Researcher: The target is aspartyl/glutamyl-tRNA(Asn/Gln) amidotransferase subunit B from unclassified Mycoplasmatales, possibly just one domain of it. The binder is a 75-residue minibinder. How does the starting design sit?

Target sequence: MIKKENNLLFSAQEYENWATFFLNYLNPYFSDENFSLFQKRWKSYWKLFQLWKEKKLETDEIKNTVEQLITTKKSLAYLIKKYQKKEITDNSLIFSELEKLWDADLVKKYSLKPQKIQNFLLGQIKKQFPDLDMRKINEIISEFINKQQKS
Starting design: SAAGAGGRYSPRLRAAVVRIMFLLLEVDREAQELEEEAEREPDPERRREIKREQRRLFLELDRESRRIYREARAQ

Co-folded model of the target and the binder:
């Protein structure tokens, strides 16, 4: 296993994912004449790639952020703050809705058929947050249930 | 191959992007090691020499990365 001997090397798949990201979102803005602009801020683009891969930003948010990285000197953290603030607000609202649904009857049903109740909660949350990614909603539900069981 | 009809970009350009990122990550690691060495170096002349080496790494990276990118786009 070559990769466990070098913690700084990424898998071949990670480099291929990066190439896909670069070519889709970055390549339209860069040429050999201005490529130094990419290199000057490469860590911001690399971090943005990771957020894209983890589905923490939508396609339009990626495109807007790239334009701003190119046209301003503002940091990545500053540029995505509004998107992360929306995420924090949504997570808080989702937890509040889950607290309303998580009663003694649902606790009992969950102990018997965990996946069925997970899917029920997903459906309920998706109705109220239809634009939110289902994978993210599932992660929030799992985090919520885990917290309830540790109390 | 460069002849991929259904691909968004040629295999050459994809390979170049991968190669450039590999170089960026390697140079960043080497530059970080030099930065740490400079922080430990008490002699101002030796610290300046370490910083010059660090700058040479970035200049070489810039030249090589631009060359790789230019050649891949020309195809």
């Amino acid at each position: 296993m070559i990769k466990k001997e070098n913690n700084l090397l990424f898998s071949a798949q990670e480099y291929e994912n990066w190439a896909t990201f670069f070519l889709n979102y970055l390549n339209p803005y860069f040429s050999d004449e201005n490529f130094s602009l990419f290199q000057k801020r490469w860590k911001s683009y690399w971090k943005l790639f990771q957020l894209w891969k983890e589905k923490k930003l939508e396609t339009d948010e990626i495109k807007n952020t790239v334009e701003q990285l190119i046209t301003t000197k503002k940091s990545l953290a500053y540029l995505i703050k509004k998107y992360q603030k929306k995420e924090i607000t949504d997570n808080s609202l989702i937890f509040s809705e889950l607290e309303k649904l998580w009663d003694a009857d649902l606790v009992k049903k969950y102990s018997l058929k965990p996946q069925k109740i997970q899917n029920f909660l997903l459906g309920q949350i998706k109705k109220q947050f239809p634009d939110l990614d289902m994978r993210k909603i599932n992660e929030i539900i799992s985090e919520f249930i885990n917290k309830q069981q540790k109390s | 191959s460069a002849a991929g009809a259904g691909g968004r970009y040629s295999p050459r350009l994809r390979a170049a992007v991968v190669r450039i990122m590999f170089l960026l990550l390697e140079v960043d690691r080497e530059a970080q090691e030099l930065e740490e060495e400079a922080e430990r170096e008490p002699d101002p002349e030796r610290r300046r020499e370490i910083k010059r080496e660090q700058r040479r790494l970035f200049l070489e990276l810039d030249r090589e990365s631009r060359r790789i990118y230019r050649e891949a786009r020309a195809q």

Modeller: Two binder helices lie against a largely helical, aromatic-rich surface of the target. On helix 1, V17, M21, L24 and L25 face target residues including F22, F38 and W42. Charged residues work around them: the binder's R14 pairs with the target's E16, D28 with K43, and, on helix 2, R70 with D32. Helix 2 also brings Y69 and R73 to the target's N27. Everything said here about binding, poses and outcomes alike, comes from computed structure predictions, not from measurement.

Researcher: That is the first template, then. Rate V17->L as a modification to its binding.

Modeller: Harmful, most likely; the design is predicted to be far worse, so the template stays as it is. V17 sits on helix 1 against the target's A19, F22 and L23. L17 keeps F22 and L23 but loses A19, and the whole pose shifts. Perhaps the longer side chain fits poorly beside small A19.

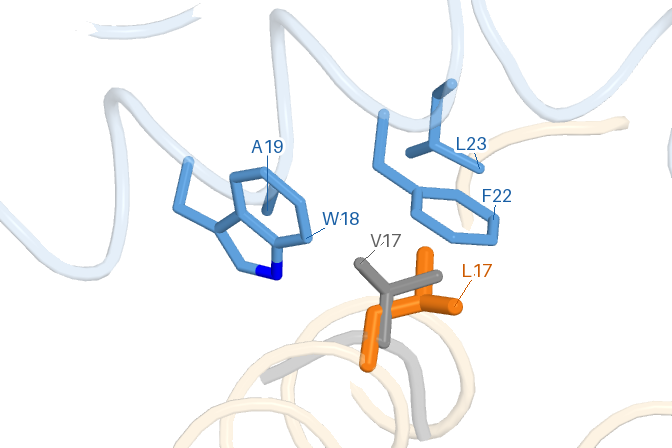
V17->L in close-up with the target's W18, A19, F22 and L23 in blue, the old side chain in gray and the new one in orange. Here and below, any dashes link polar atoms that lie close in one sampled model; a bond that most other predictions lack is treated as absent in the text.

Researcher: What is the expected binding outcome of Y9->F?

Modeller: Probably diminished binding, so the template is unchanged. Y9 is in the loop before helix 1, where it packs on the target's L23 and hydrogen-bonds to that residue's backbone. F9 still packs on L23, but the hydrogen bond is gone. Losing the hydroxyl is the likely reason for the weaker prediction.

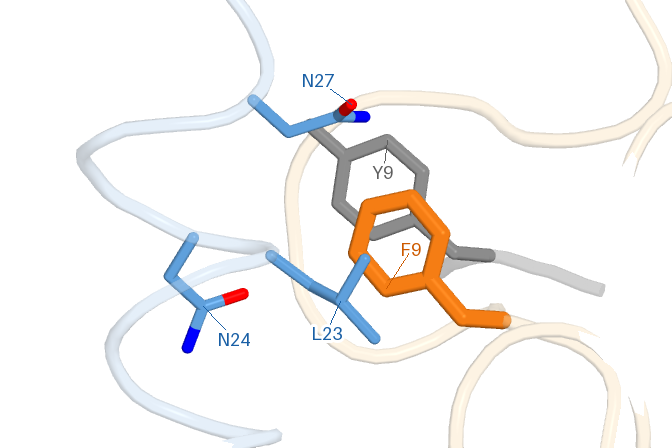
Y9->F in close-up, with the target's L23, N24 and N27.

Researcher: Would L24->W make the binder better?

Modeller: Probably not; it looks worse, and L24 remains in the template. This helix 1 residue packs on the target's F38 and W42. W24 keeps both and adds Q39, so the contact list alone doesn't explain the drop. Tryptophan's bulk may be hard to accommodate here.

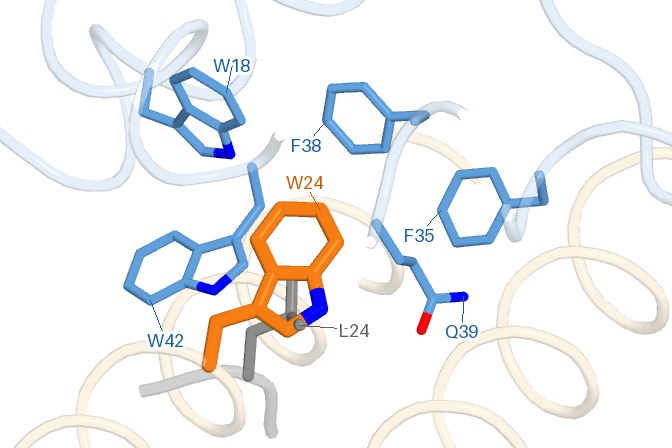
L24->W in close-up, with the target's W18, F35, F38, Q39 and W42.

Researcher: I'm worried R14->K might wreck binding. Should I be?

Modeller: Yes, binding is predicted to worsen, and the template keeps R14. On helix 1, R14 forms a salt bridge with the target's E16, hydrogen-bonds to E16's backbone and to T20, and packs on L23. K14 keeps the salt bridge and touches A19, but loses the rest. The binder's R66 also loses its hydrogen bond to the backbone of the target's D32. Lysine keeps the charge but has fewer hydrogen-bonding groups, which may be why it falls short.

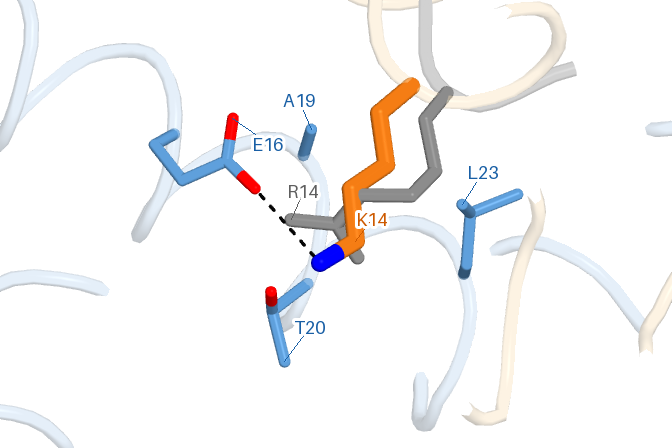
R14->K in close-up, with the target's E16, A19, T20 and L23.

Researcher: Back to the loop. Rate Y9->I as a modification to the template's binding.

Modeller: Harmful, most likely, and by a large margin; Y9 stays. The model can't place this design reliably, so there are no new contacts to read. What is at stake is Y9's packing on the target's L23 and its hydrogen bond to the L23 backbone. Like F9, I9 has no hydroxyl for that bond, and it lacks the aromatic ring too, which may add to the loss.

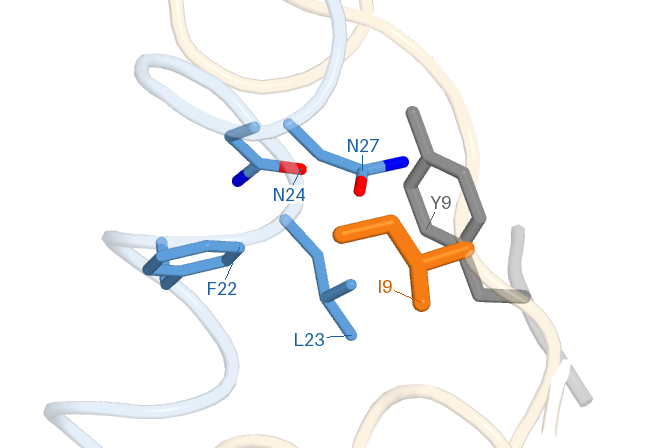
Y9->I laid onto the earlier design's pose, with the target's F22, L23, N24 and N27.

Researcher: What is the expected binding outcome of Y69->W?

Modeller: Probably diminished binding, so this substitution isn't carried forward. Y69, on helix 2, packs on the target's F22, F30, S31 and F35, and hydrogen-bonds to N27 and to the F30 backbone. W69 keeps only F22 and S31. The binder's R14 gains a contact with the target's A19, which doesn't appear to compensate. Tryptophan is aromatic but has no hydroxyl, a plausible cause of the lost hydrogen bonds.

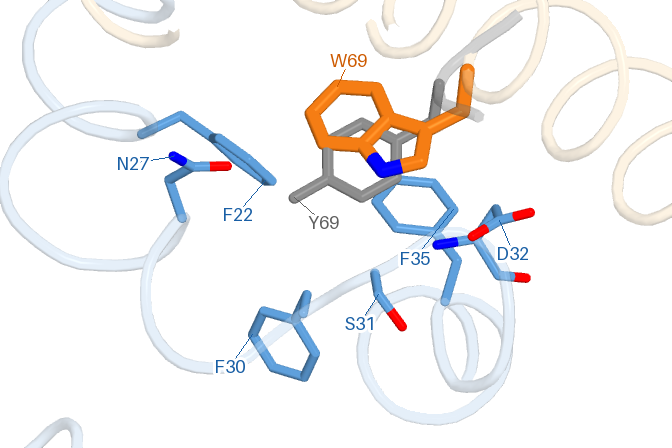
Y69->W in close-up, with the target's F22, N27, F30, S31, D32 and F35.

Researcher: Would S65->D make the binder better?

Modeller: Probably not; it looks worse, though this call is less certain. The template keeps S65, a helix 2 residue packed on the target's F35. D65 holds that contact and gains a hydrogen bond to Q39, while the binder's D62 gains one to the backbone of S36. Against that, the binder's D28 loses its salt bridge with K43, and R14 swaps packing on L23 for A19. A negative charge beside aromatic F35 may be unwelcome, but the mixed contacts don't settle it.

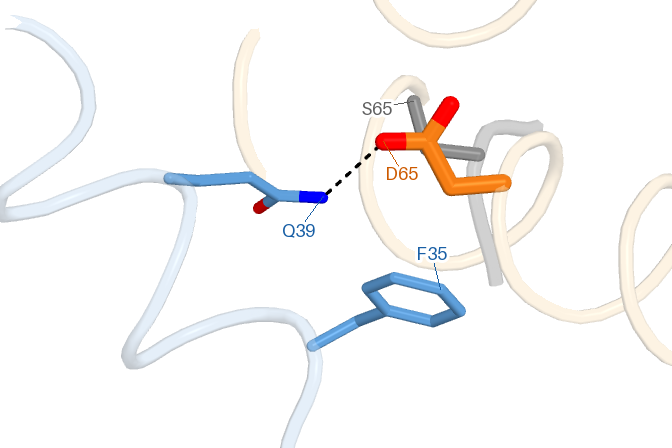
S65->D in close-up, with the target's F35 and Q39.

Researcher: I'm worried I20->M might wreck binding. Should I be?

Modeller: No, it seems to leave predicted binding alone; with no gain, the template keeps I20. That residue packs on the target's F35 from helix 1. M20 does the same and also reaches F30. One hydrophobic side chain replaces another, which probably explains the small effect.

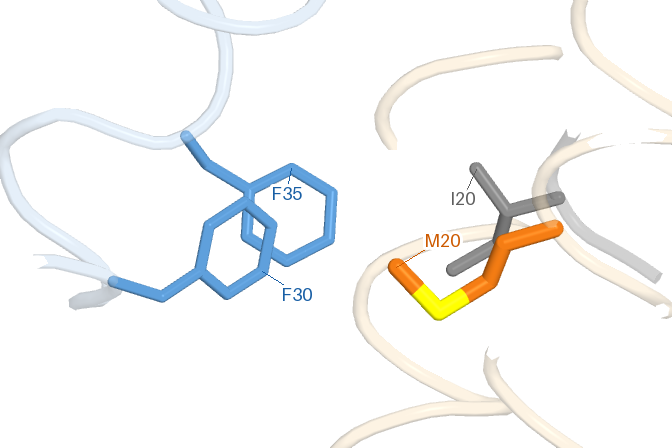
I20->M in close-up, with the target's F30 and F35.

Researcher: Position 24 again. Rate L24->P as a modification to the template's binding.

Modeller: Harmful, most likely, with a large predicted loss; L24 stays. The model finds no dependable placement for P24, so L24's packing on the target's F38 and W42 has no visible replacement. Proline tends to break helices, and this position is within helix 1, so damage to the binder's own fold is a reasonable suspicion.

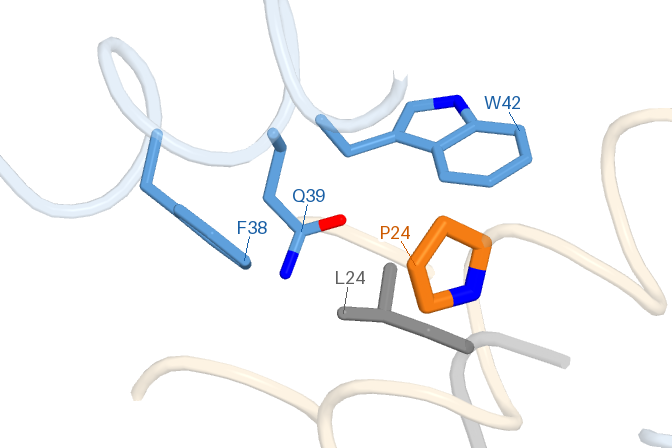
L24->P in close-up, with the target's F38, Q39 and W42.

Researcher: What is the expected binding outcome of L25->F?

Modeller: Probably improved binding, so L25->F joins the template. On helix 1, L25 packs on the target's F10, Y15 and W42. F25 keeps all three and adds W46. The binder's R70 loses its salt bridge with the target's D32, yet the design still comes out ahead. An aromatic ring plausibly suits a pocket lined with other rings.

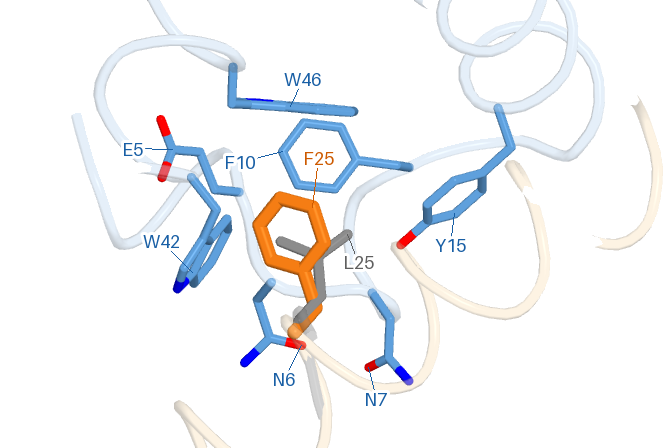
L25->F in close-up, with the target's E5, N6, N7, F10, Y15, W42 and W46.

Researcher: With F25 in place, would R66->E make the binder better?

Modeller: Probably not; it looks far worse, and R66 stays. From helix 2, R66 packs on the target's F35 and hydrogen-bonds to the backbone of D32. E66 has no lasting contact with the target, and the binder adopts a different pose. Replacing a positive charge with a negative one near D32 likely causes repulsion.

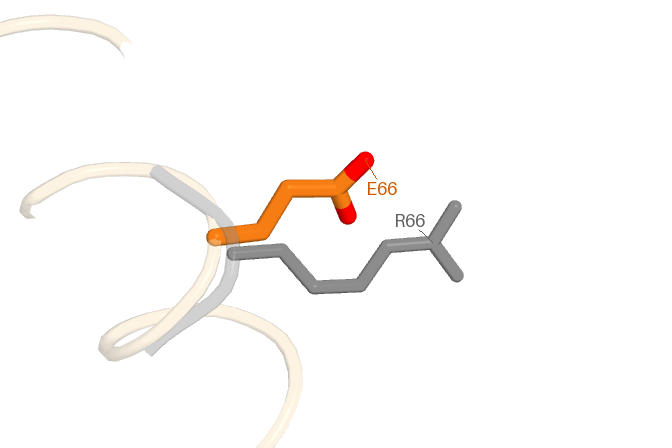
R66->E with the old binder laid onto the new pose, where no target residue is close enough to be drawn.

Researcher: I'm worried D28->F might wreck binding. Should I be?

Modeller: Yes, binding is predicted to worsen greatly, so the template keeps D28. Near the end of helix 1, D28 packs on the target's W42 and forms a salt bridge with K43. F28 gives no trustworthy pose to compare. A neutral ring can't form that salt bridge, which probably contributes to the loss.

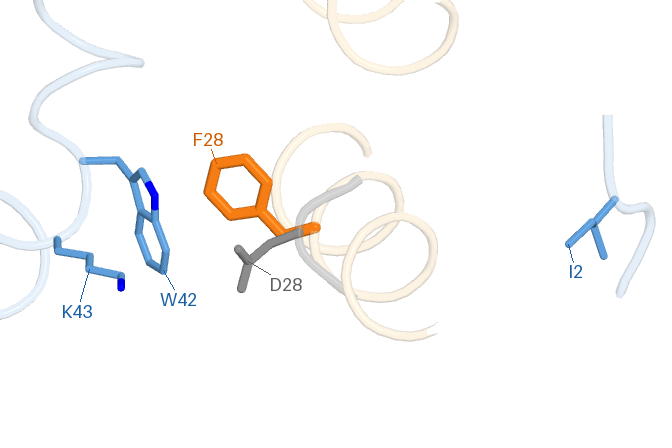
D28->F in close-up, with the target's I2, W42 and K43.

Researcher: Rate L24->N as a modification to the binding of the F25 template.

Modeller: Beneficial, most likely; N24 is carried forward alongside F25. L24 packs on the target's F38 and W42. N24 gives up F38, keeps W42 and hydrogen-bonds to Q39. Nearby, the binder's D62 gains a hydrogen bond to S36, and S65 packs on Q39. There are costs: Y9 loses its hydrogen bond to the L23 backbone, and V17 its contact with L23. A polar side chain probably suits Q39 better than leucine does.

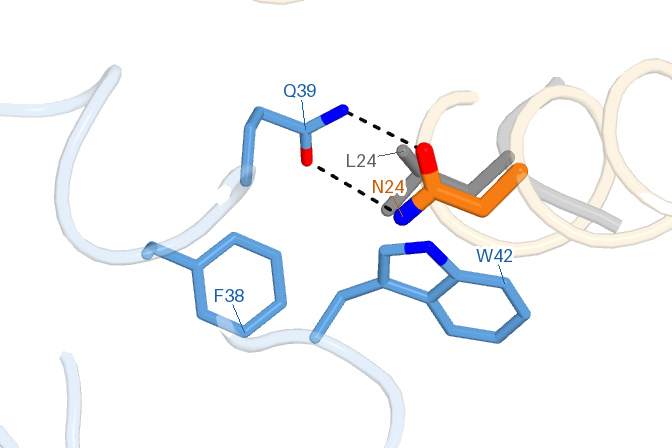
L24->N in close-up, with the target's F38, Q39 and W42.

Researcher: What is the expected binding outcome of R8->Y on this newer template?

Modeller: Probably unchanged binding, so R8 stays. In the loop before helix 1, R8 has no steady contact with the target. Y8 packs on L23, but that extra contact brings no predicted benefit, perhaps because it adds little at the edge of the interface.

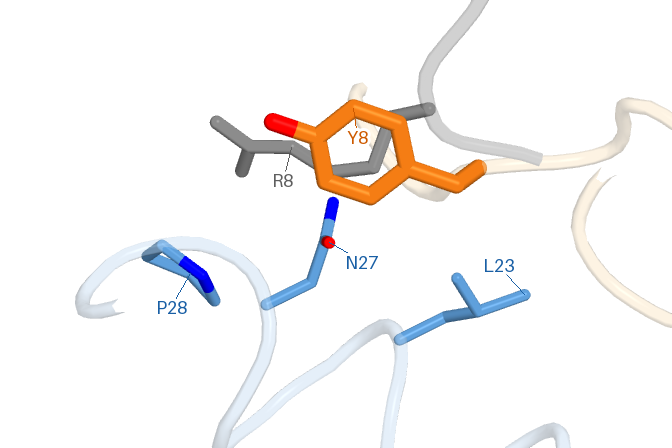
R8->Y in close-up, with the target's L23, N27 and P28.

Researcher: Would D28->W make the binder better?

Modeller: Probably not; it looks worse, and D28 is kept again. W28 packs on the target's W42 and K43, but the salt bridge with K43 is gone. New contacts from the binder's M21 to F10 and D62 to S36 don't rescue the prediction. As with F28, the missing negative charge is the likeliest problem.

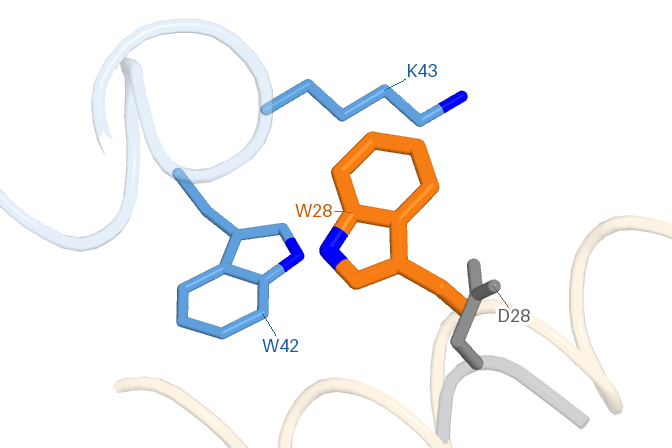
D28->W in close-up, with the target's W42 and K43.

Researcher: I'm worried L13->F might wreck binding. Should I be?

Modeller: No, it seems to leave predicted binding alone, and the template keeps L13. At the start of helix 1, L13 packs on the target's L23. F13 does too, and adds N27. Both side chains are hydrophobic, which may be all this spot requires.

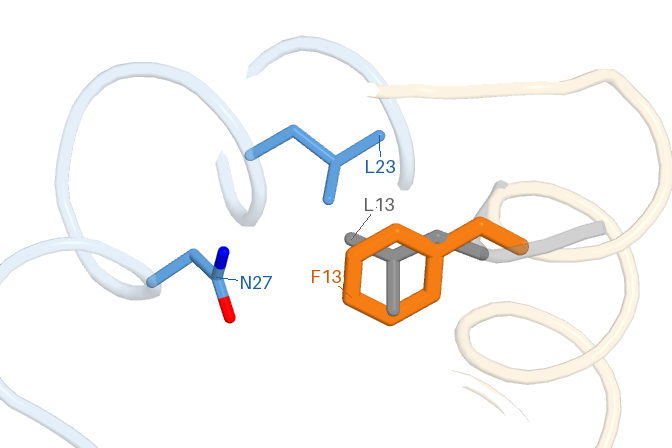
L13->F in close-up, with the target's L23 and N27.

Researcher: Rate R70->K as a modification to the template's binding.

Modeller: Neutral, most likely, so R70 stays. In this template R70, on helix 2, packs on the target's D32 without a salt bridge, and K70 does the same. Both carry a positive charge beside an acidic residue, which probably explains the tie.

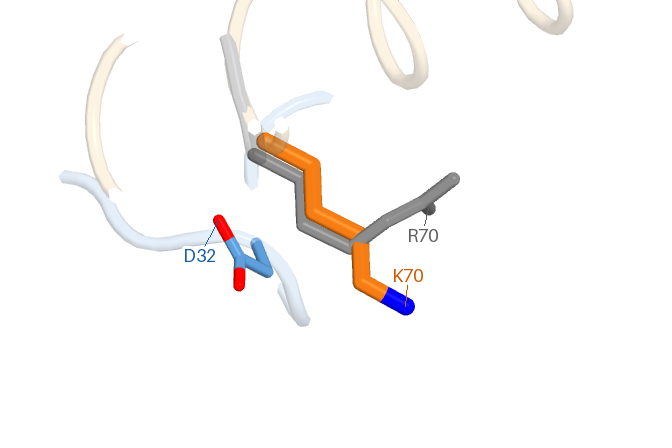
R70->K in close-up, with the target's D32.

Researcher: Which design is the overall best, and what does this target want from a binder?

Modeller: The best is the starting design with L25->F and L24->N, predicted to be far better than where it began.

Final design: SAAGAGGRYSPRLRAAVVRIMFLNFEVDREAQELEEEAEREPDPERRREIKREQRRLFLELDRESRRIYREARAQ

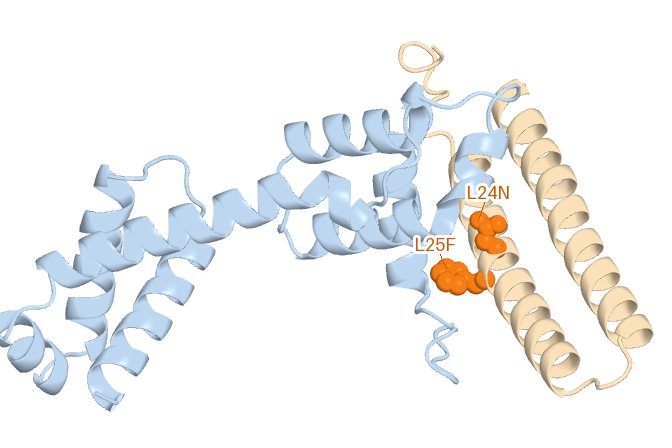
The whole final complex, with the target in pale blue, the binder in pale orange and the side chains that differ from the start as orange spheres.

The predictions favor a hydrophobic helix 1 face with polar residues at specific points. Position 25 favors an aromatic ring among the target's F10, W42 and W46. Position 24 favors a small polar side chain that can reach Q39; tryptophan and proline both look worse there, although they were tried before F25 was present. Position 17 favors compact valine near A19, while 13 and 20 tolerate a change of hydrophobic side chain.

Charge matters around that face. The predictions favor aspartate at 28 to pair with K43, and arginine at 14 for E16 and T20. Position 66 favors arginine over glutamate near D32, while 70 accepts either arginine or lysine. On helix 2, tyrosine at 69 combines ring packing with hydrogen bonds to N27 and the F30 backbone.

Position 9 is less clear: phenylalanine and isoleucine look worse in the starting design, yet the final one does without Y9's hydrogen bond. The main things to avoid are proline within helix 1, lost or reversed charge at 28 and 66, and bulk added for its own sake: more contacts don't reliably mean a better prediction.